Researcher: The target, a DUF1653 domain-containing protein from Adhaeribacter, is: MTLYNFNKGSHQERTILIGQHGTFLADRPGNQYRVCLYHMGEFYAEAYYQVKNNRLELVRGFKNQEFLEPYLDKIILPDIC

The starting minibinder is: SKAIEEIFEEIKEELSEGIKKIKKENDDDDDDDDDDDDDNDKIKKKLKKFLVPLLDKSVKKVIKKAGPSSVHKVPGIIQFLVKILLN

The predicted pose of the binder on its target:
Amino acid sequence: MTLYNFNKGSHQERTILIGQHGTFLADRPGNQYRVCLYHMGEFYAEAYYQVKNNRLELVRGFKNQEFLEPYLDKIILPDIC
Amino acid sequence: SKAIEEIFEEIKEELSEGIKKIKKENDDDDDDDDDDDDDNDKIKKKLKKFLVPLLDKSVKKVIKKAGPSSVHKVPGIIQFLVKILLN
Repeated sequence: MTLYNFNKGSHQERTILIGQHGTFLADRPGNQYRVCLYHMGEFYAEAYYQVKNNRLELVRGFKNQEFLEPYLDKIILPDIC
Repeated sequence: SKAIEEIFEEIKEELSEGIKKIKKENDDDDDDDDDDDDDNDKIKKKLKKFLVPLLDKSVKKVIKKAGPSSVHKVPGIIQFLVKILLN
């Protein structure tokens, strides 16, 4: 399954595909959302759940590694010298 | 267990080499200011940018060698190694 075909799917289709192919990697907070990150083989997918009611609001896929950066924000970097 | 230990050592080696490279680049920078806090912030930003591809690469290694069920361990492994290698 490709990122292109994943992103062409409806919200419901993307949700089903995460359940079938996704492997949970991490979550993060995000402005009234809990964002869950899944590995989908050749790409990543994010599922945005509203914190207040746990309703799935948005599902998107990406290949660009830069979108992984928020999941590293929890890492405390000591002084390097 | 064996596969996770091998992956742990591979991540450790890559992170250690990344840290050495980042420190070397910072020492070679002629435009270095007198403020030591700015130097640490520069190095931390470079390291965070390095950690992004390391995370992606580590996930792929875990899936290949240990299977997808272990993928959620990768962020914790990186966090632990950062604490050890920068101490």

Where do they meet?

Modeller: The binder's second and third helices cover a site spanning the target's strand residues T23 to A26, H39 and Y44, helical residues Q65 to K74, and loop I75 to C81. All structures and binding effects here are computed, not measured.

Researcher: What do the binder mutations L55A and Q79F do?

Modeller: The pair is predicted to be strongly deleterious. L55 lay against target L68 and L72, and Q79 against target I75. Alanine may leave a gap, or phenylalanine may crowd the loop, but no reliable pose emerges to tell us.

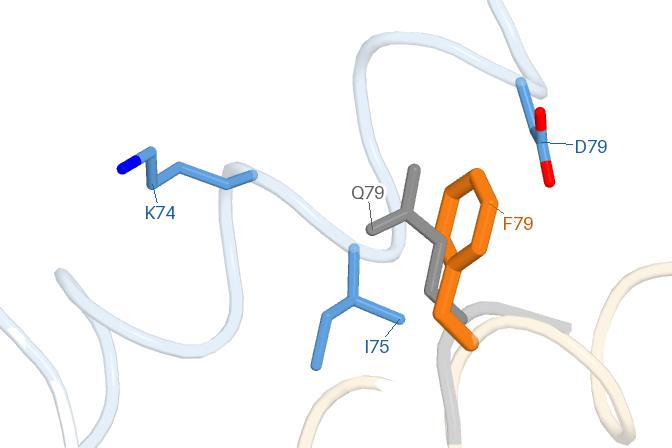
Q79F beside target K74, I75 and D79, with the old side chain gray, the new one orange and target residues blue. The close-ups each come from a single predicted structure, whose polar contacts are dashed; some don't hold up in repeat predictions, and the text doesn't count them.

Researcher: And D56Y with I63V?

Modeller: That variant is expected to be a weaker binder. D56 hydrogen-bonded to target Y44 and Q65, and I63 touched target H39. Bulky tyrosine may not reproduce those bonds, and valine has less reach, though the new pose is uncertain.

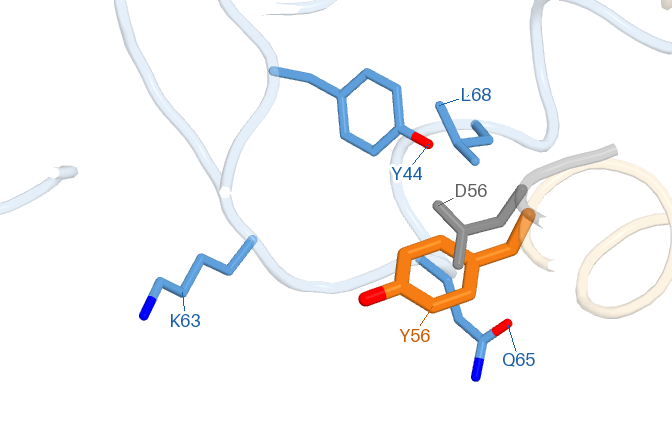
D56Y with target Y44, K63, Q65 and L68.

Researcher: What about L47A, V59E and V71K?

Modeller: Together they are computed to be unfavorable. L47 met target L77, while both valines rested on target L25. Trimming the leucine or placing charges on that hydrophobic surface could be costly; the model cannot place this variant confidently.

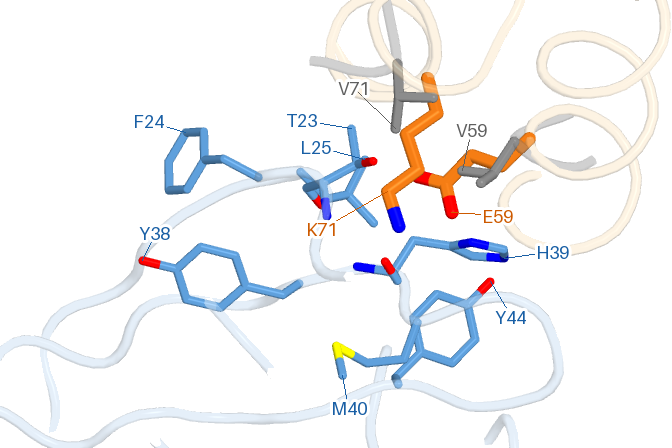
V59E and V71K overlaid on the earlier design's pose, near target T23, L25 and H39.

Researcher: How do K23M and K44E fare?

Modeller: The design is predicted to bind more weakly. K23 only grazed target I80, and methionine makes no lasting contact. K44 formed a salt bridge with target D79 and a hydrogen bond to the target's L77 backbone. Glutamate keeps neither and touches target I76 instead, plausibly a poor trade.

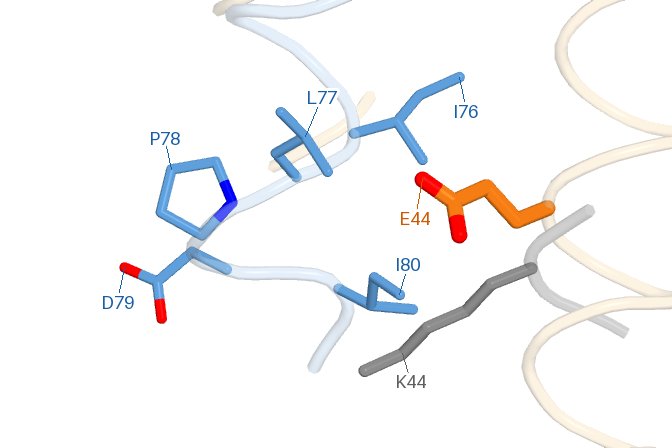
K44E beside the target loop from I76 to I80.

Researcher: And N40D with Q79E?

Modeller: This step is predicted to be neutral, so the starting sequence remains the working design. E79 still touches target I75. D40 gives up asparagine's hold on target D79 and I80, and binder K44 loses its loop bonds. The contacts don't explain why this costs so little.

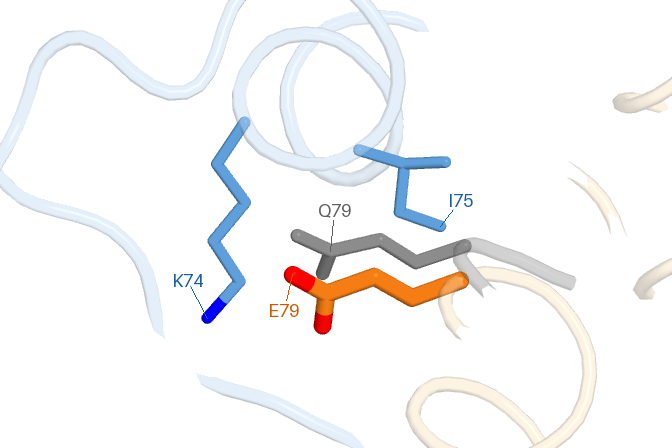
Q79E with target K74 and I75.

Researcher: What does P75V do alone?

Modeller: It is computed to be unfavorable. Valine touches target L25 as proline did, but binder N40 and K44 lose their bonds to the target loop. The branched side chain may shift how the binder sits.

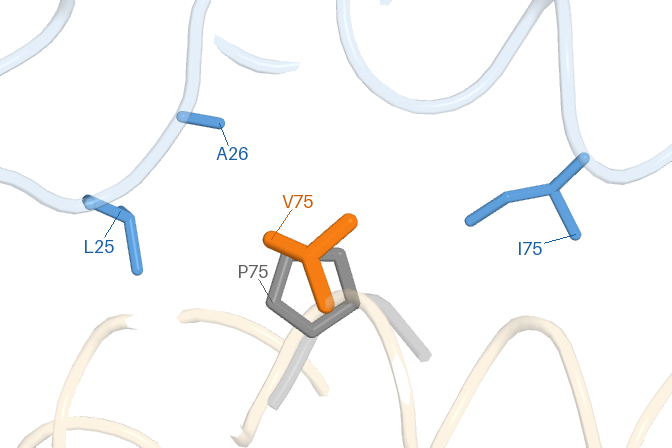
P75V with target L25, A26 and I75.

Researcher: And K48R?

Modeller: It is predicted to be beneficial and enters the working design. Lysine formed a salt bridge with target D73. Arginine keeps it, adds a salt bridge and a backbone hydrogen bond with target E69, and lies against target L72. Its broad guanidinium group seems well suited to spanning these acidic residues.

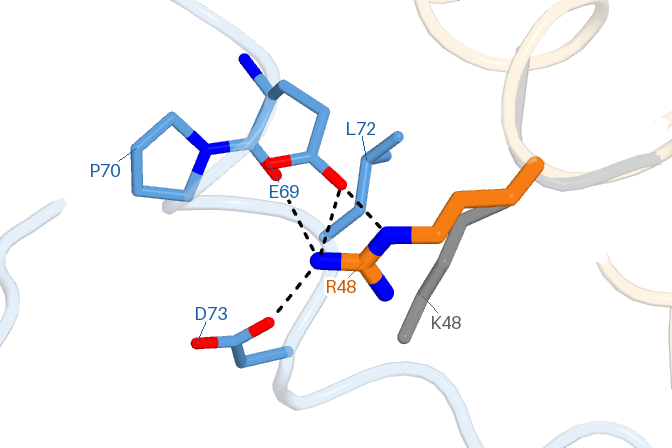
K48R with target E69, P70, L72 and D73.

Researcher: What happens with V52L and L86I?

Modeller: The result is expected to be a much weaker binder. V52 nestled among target Q65, E69 and L72, and L86 against target P78 and I80. Both mutations stay hydrophobic, so shape may be the problem, but no dependable pose shows where.

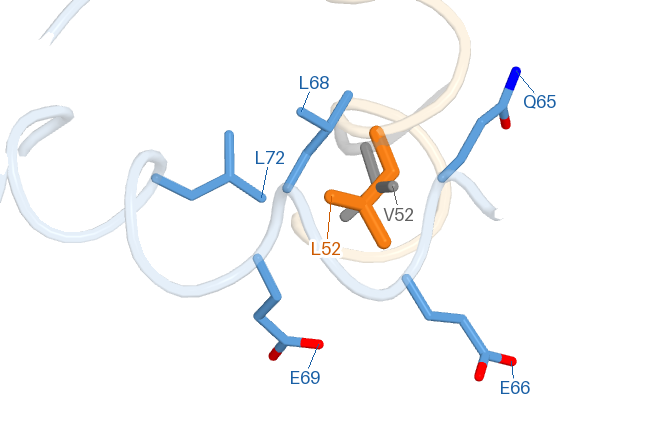
V52L among target Q65, E66, L68, E69 and L72.

Researcher: And N40D by itself?

Modeller: Here it is predicted to be deleterious. Aspartate keeps the hydrogen bond to the target's I80 backbone, but replaces a hydrogen bond to target D79 with a nearby like charge. Repulsion is a plausible cost, though context seems to matter, given the neutral result with Q79E before R48 arrived.

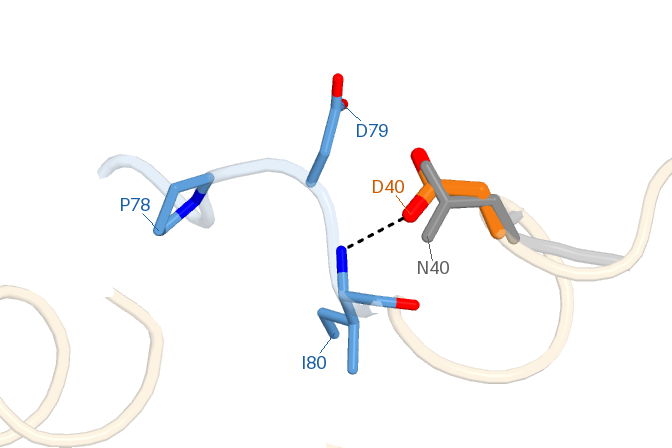
N40D with target P78, D79 and I80.

Researcher: What about D27R and P75L?

Modeller: This variant is predicted to bind more tightly, and both mutations are kept. Binder position 27 makes no stable contact either way. Where proline rested on target L25, leucine brushes target L25, A26, Y71, K74 and I75. It may span that surface better than proline or valine, although arginine could also help by offsetting the binder's acidic stretch.

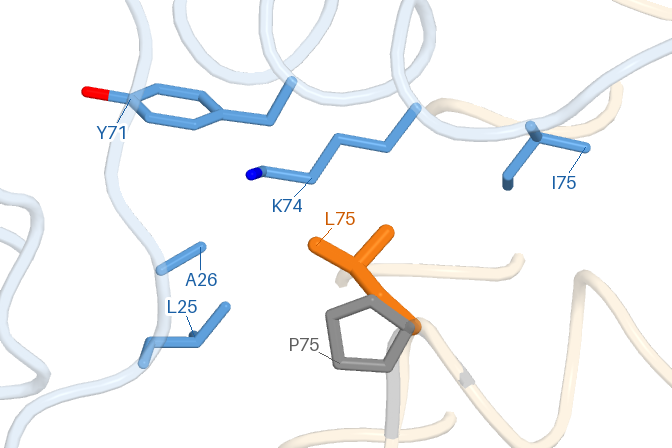
P75L with target L25, A26, Y71, K74 and I75.

Researcher: And I4M, V71G and I78L?

Modeller: The combination is computed to be favorable and joins the working design. M4, like isoleucine, stays off the target, and L78 keeps the contact with target I75. Valine sat on target T23 and L25, whereas glycine only skims target F24 and L25. Binder L75 now settles against target Y71, perhaps using freed space, but no mutation can be credited alone.

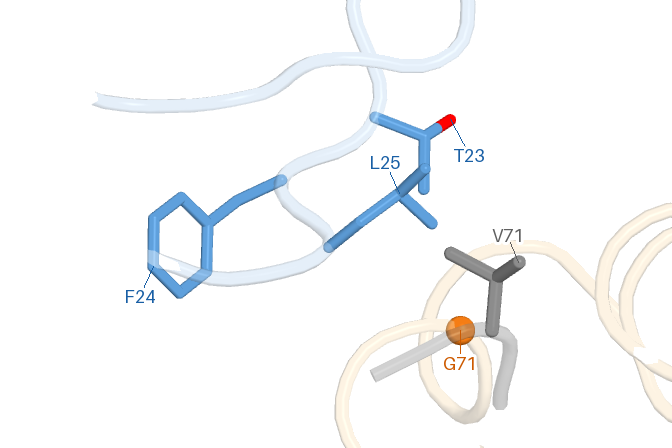
V71G with target T23, F24 and L25.

Researcher: How do R48E and N87R compare?

Modeller: They are computed to be highly unfavorable. E48 loses arginine's bonds to target E69 and D73 and touches target L77 instead. R87 loses a faint contact with target P78. Charge reversal beside the acidic helix is the likelier cause.

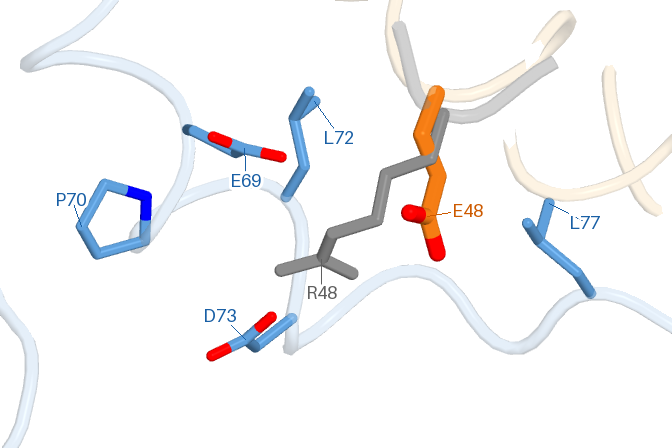
R48E with target E69, P70, L72, D73 and L77.

Researcher: And L51S with N87E?

Modeller: That design is predicted to bind far more weakly. Serine still reaches target L72 but offers less hydrophobic surface than leucine. E87 leaves target P78, and binder N40 and I43 lose contacts with the loop. Either mutation could be responsible.

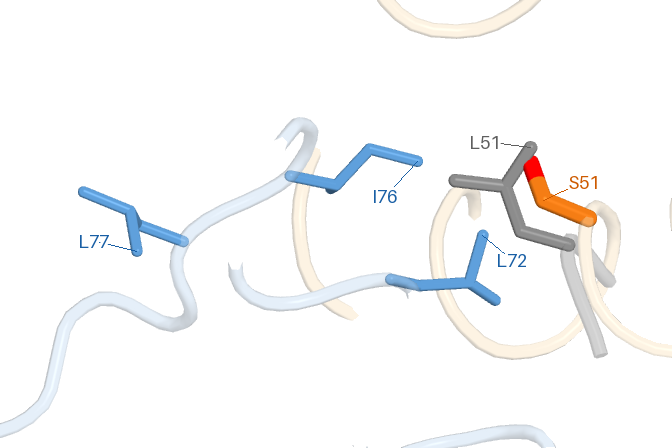
L51S with target L72, I76 and L77.

Researcher: What do D39I and I63L bring?

Modeller: They are predicted to be beneficial, and both carry forward. D39 had no lasting contact, while isoleucine meets target C81. Binder D36 now touches that cysteine too, and binder N40 hydrogen-bonds to its backbone. L63 keeps the contact with target H39. The extended interface may explain the gain, though neither mutation is isolated.

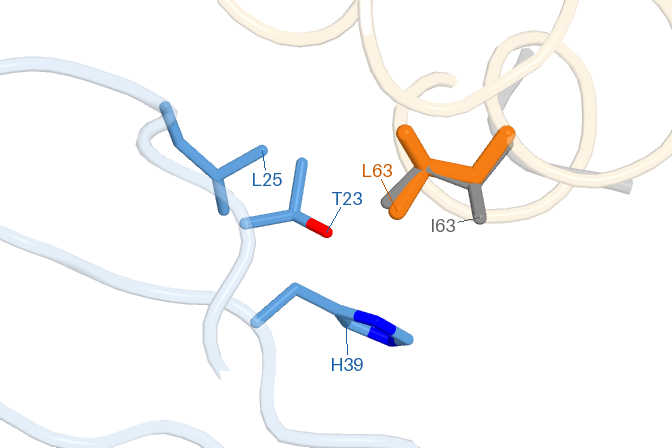
I63L with target T23, L25 and H39.

Researcher: And P53K?

Modeller: It is predicted to be neutral and is not adopted. Proline and lysine both just graze target Q65, suggesting a peripheral position.

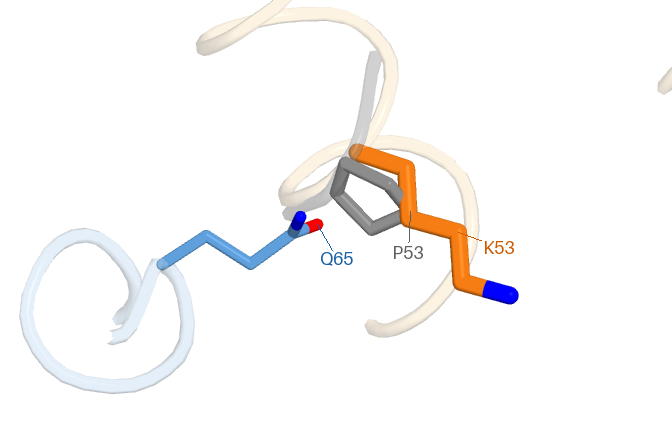
P53K beside target Q65.

Researcher: What about P53K with L78I?

Modeller: This too is computed to be neutral, leaving the working design unchanged. K53 still skims target Q65, and isoleucine touches target I75 more lightly than leucine. Since P53K alone changes little, binder position 78 appears to accept either.

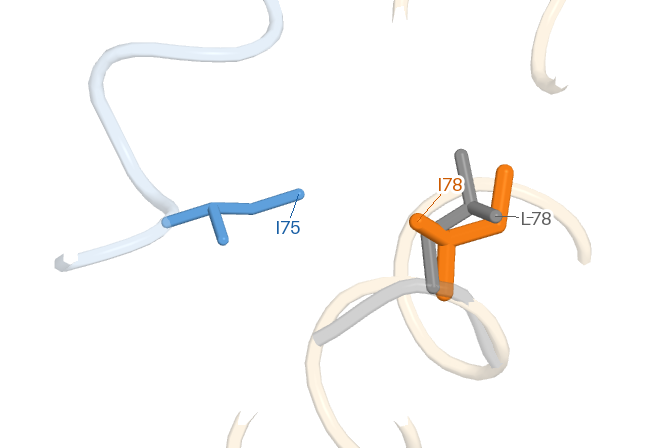
L78I beside target I75.

Researcher: Which design comes out best?

Modeller: The one carrying I4M, D27R, D39I, K48R, I63L, V71G, P75L and I78L. It has a confidently modelled interface and is expected to be a much stronger binder than the start. Its sequence is: SKAMEEIFEEIKEELSEGIKKIKKENRDDDDDDDDDDDINDKIKKKLRKFLVPLLDKSVKKVLKKAGPSSGHKVLGILQFLVKILLN

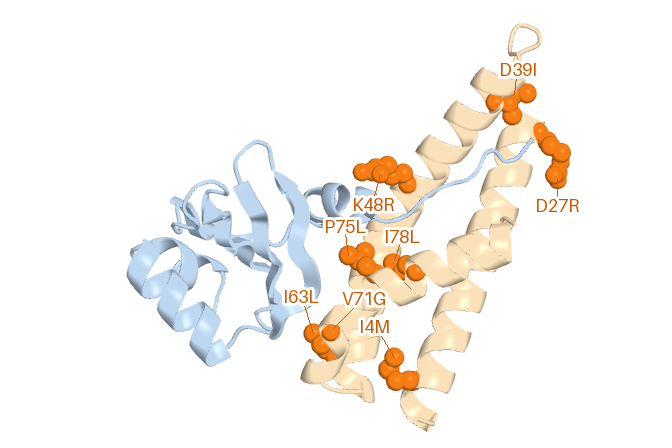
The final complex, with the target pale blue, the binder pale orange and side chains that differ from the start as orange spheres.

Researcher: So what does this target want?

Modeller: The predictions favor positive charge facing its acidic residues, most clearly binder R48 at target E69 and D73, and also binder K44 at target D79. They retain polar partners, with binder N40 at the loop backbone and binder D56 at target Y44 and Q65.

Around these, they favor well-fitted hydrophobic side chains: binder L51, V52 and L55 along the target helix, V59 and L63 over its strands, L75 at target Y71, and I39, I43, L78, V82 and L86 along its loop.

They argue against acids at binder positions 40, 44 and 48, and against valine at 75. On evidence from combined mutations only, also avoid shrinking binder L51 or L55, enlarging V52 or D56, or placing charges against target L25.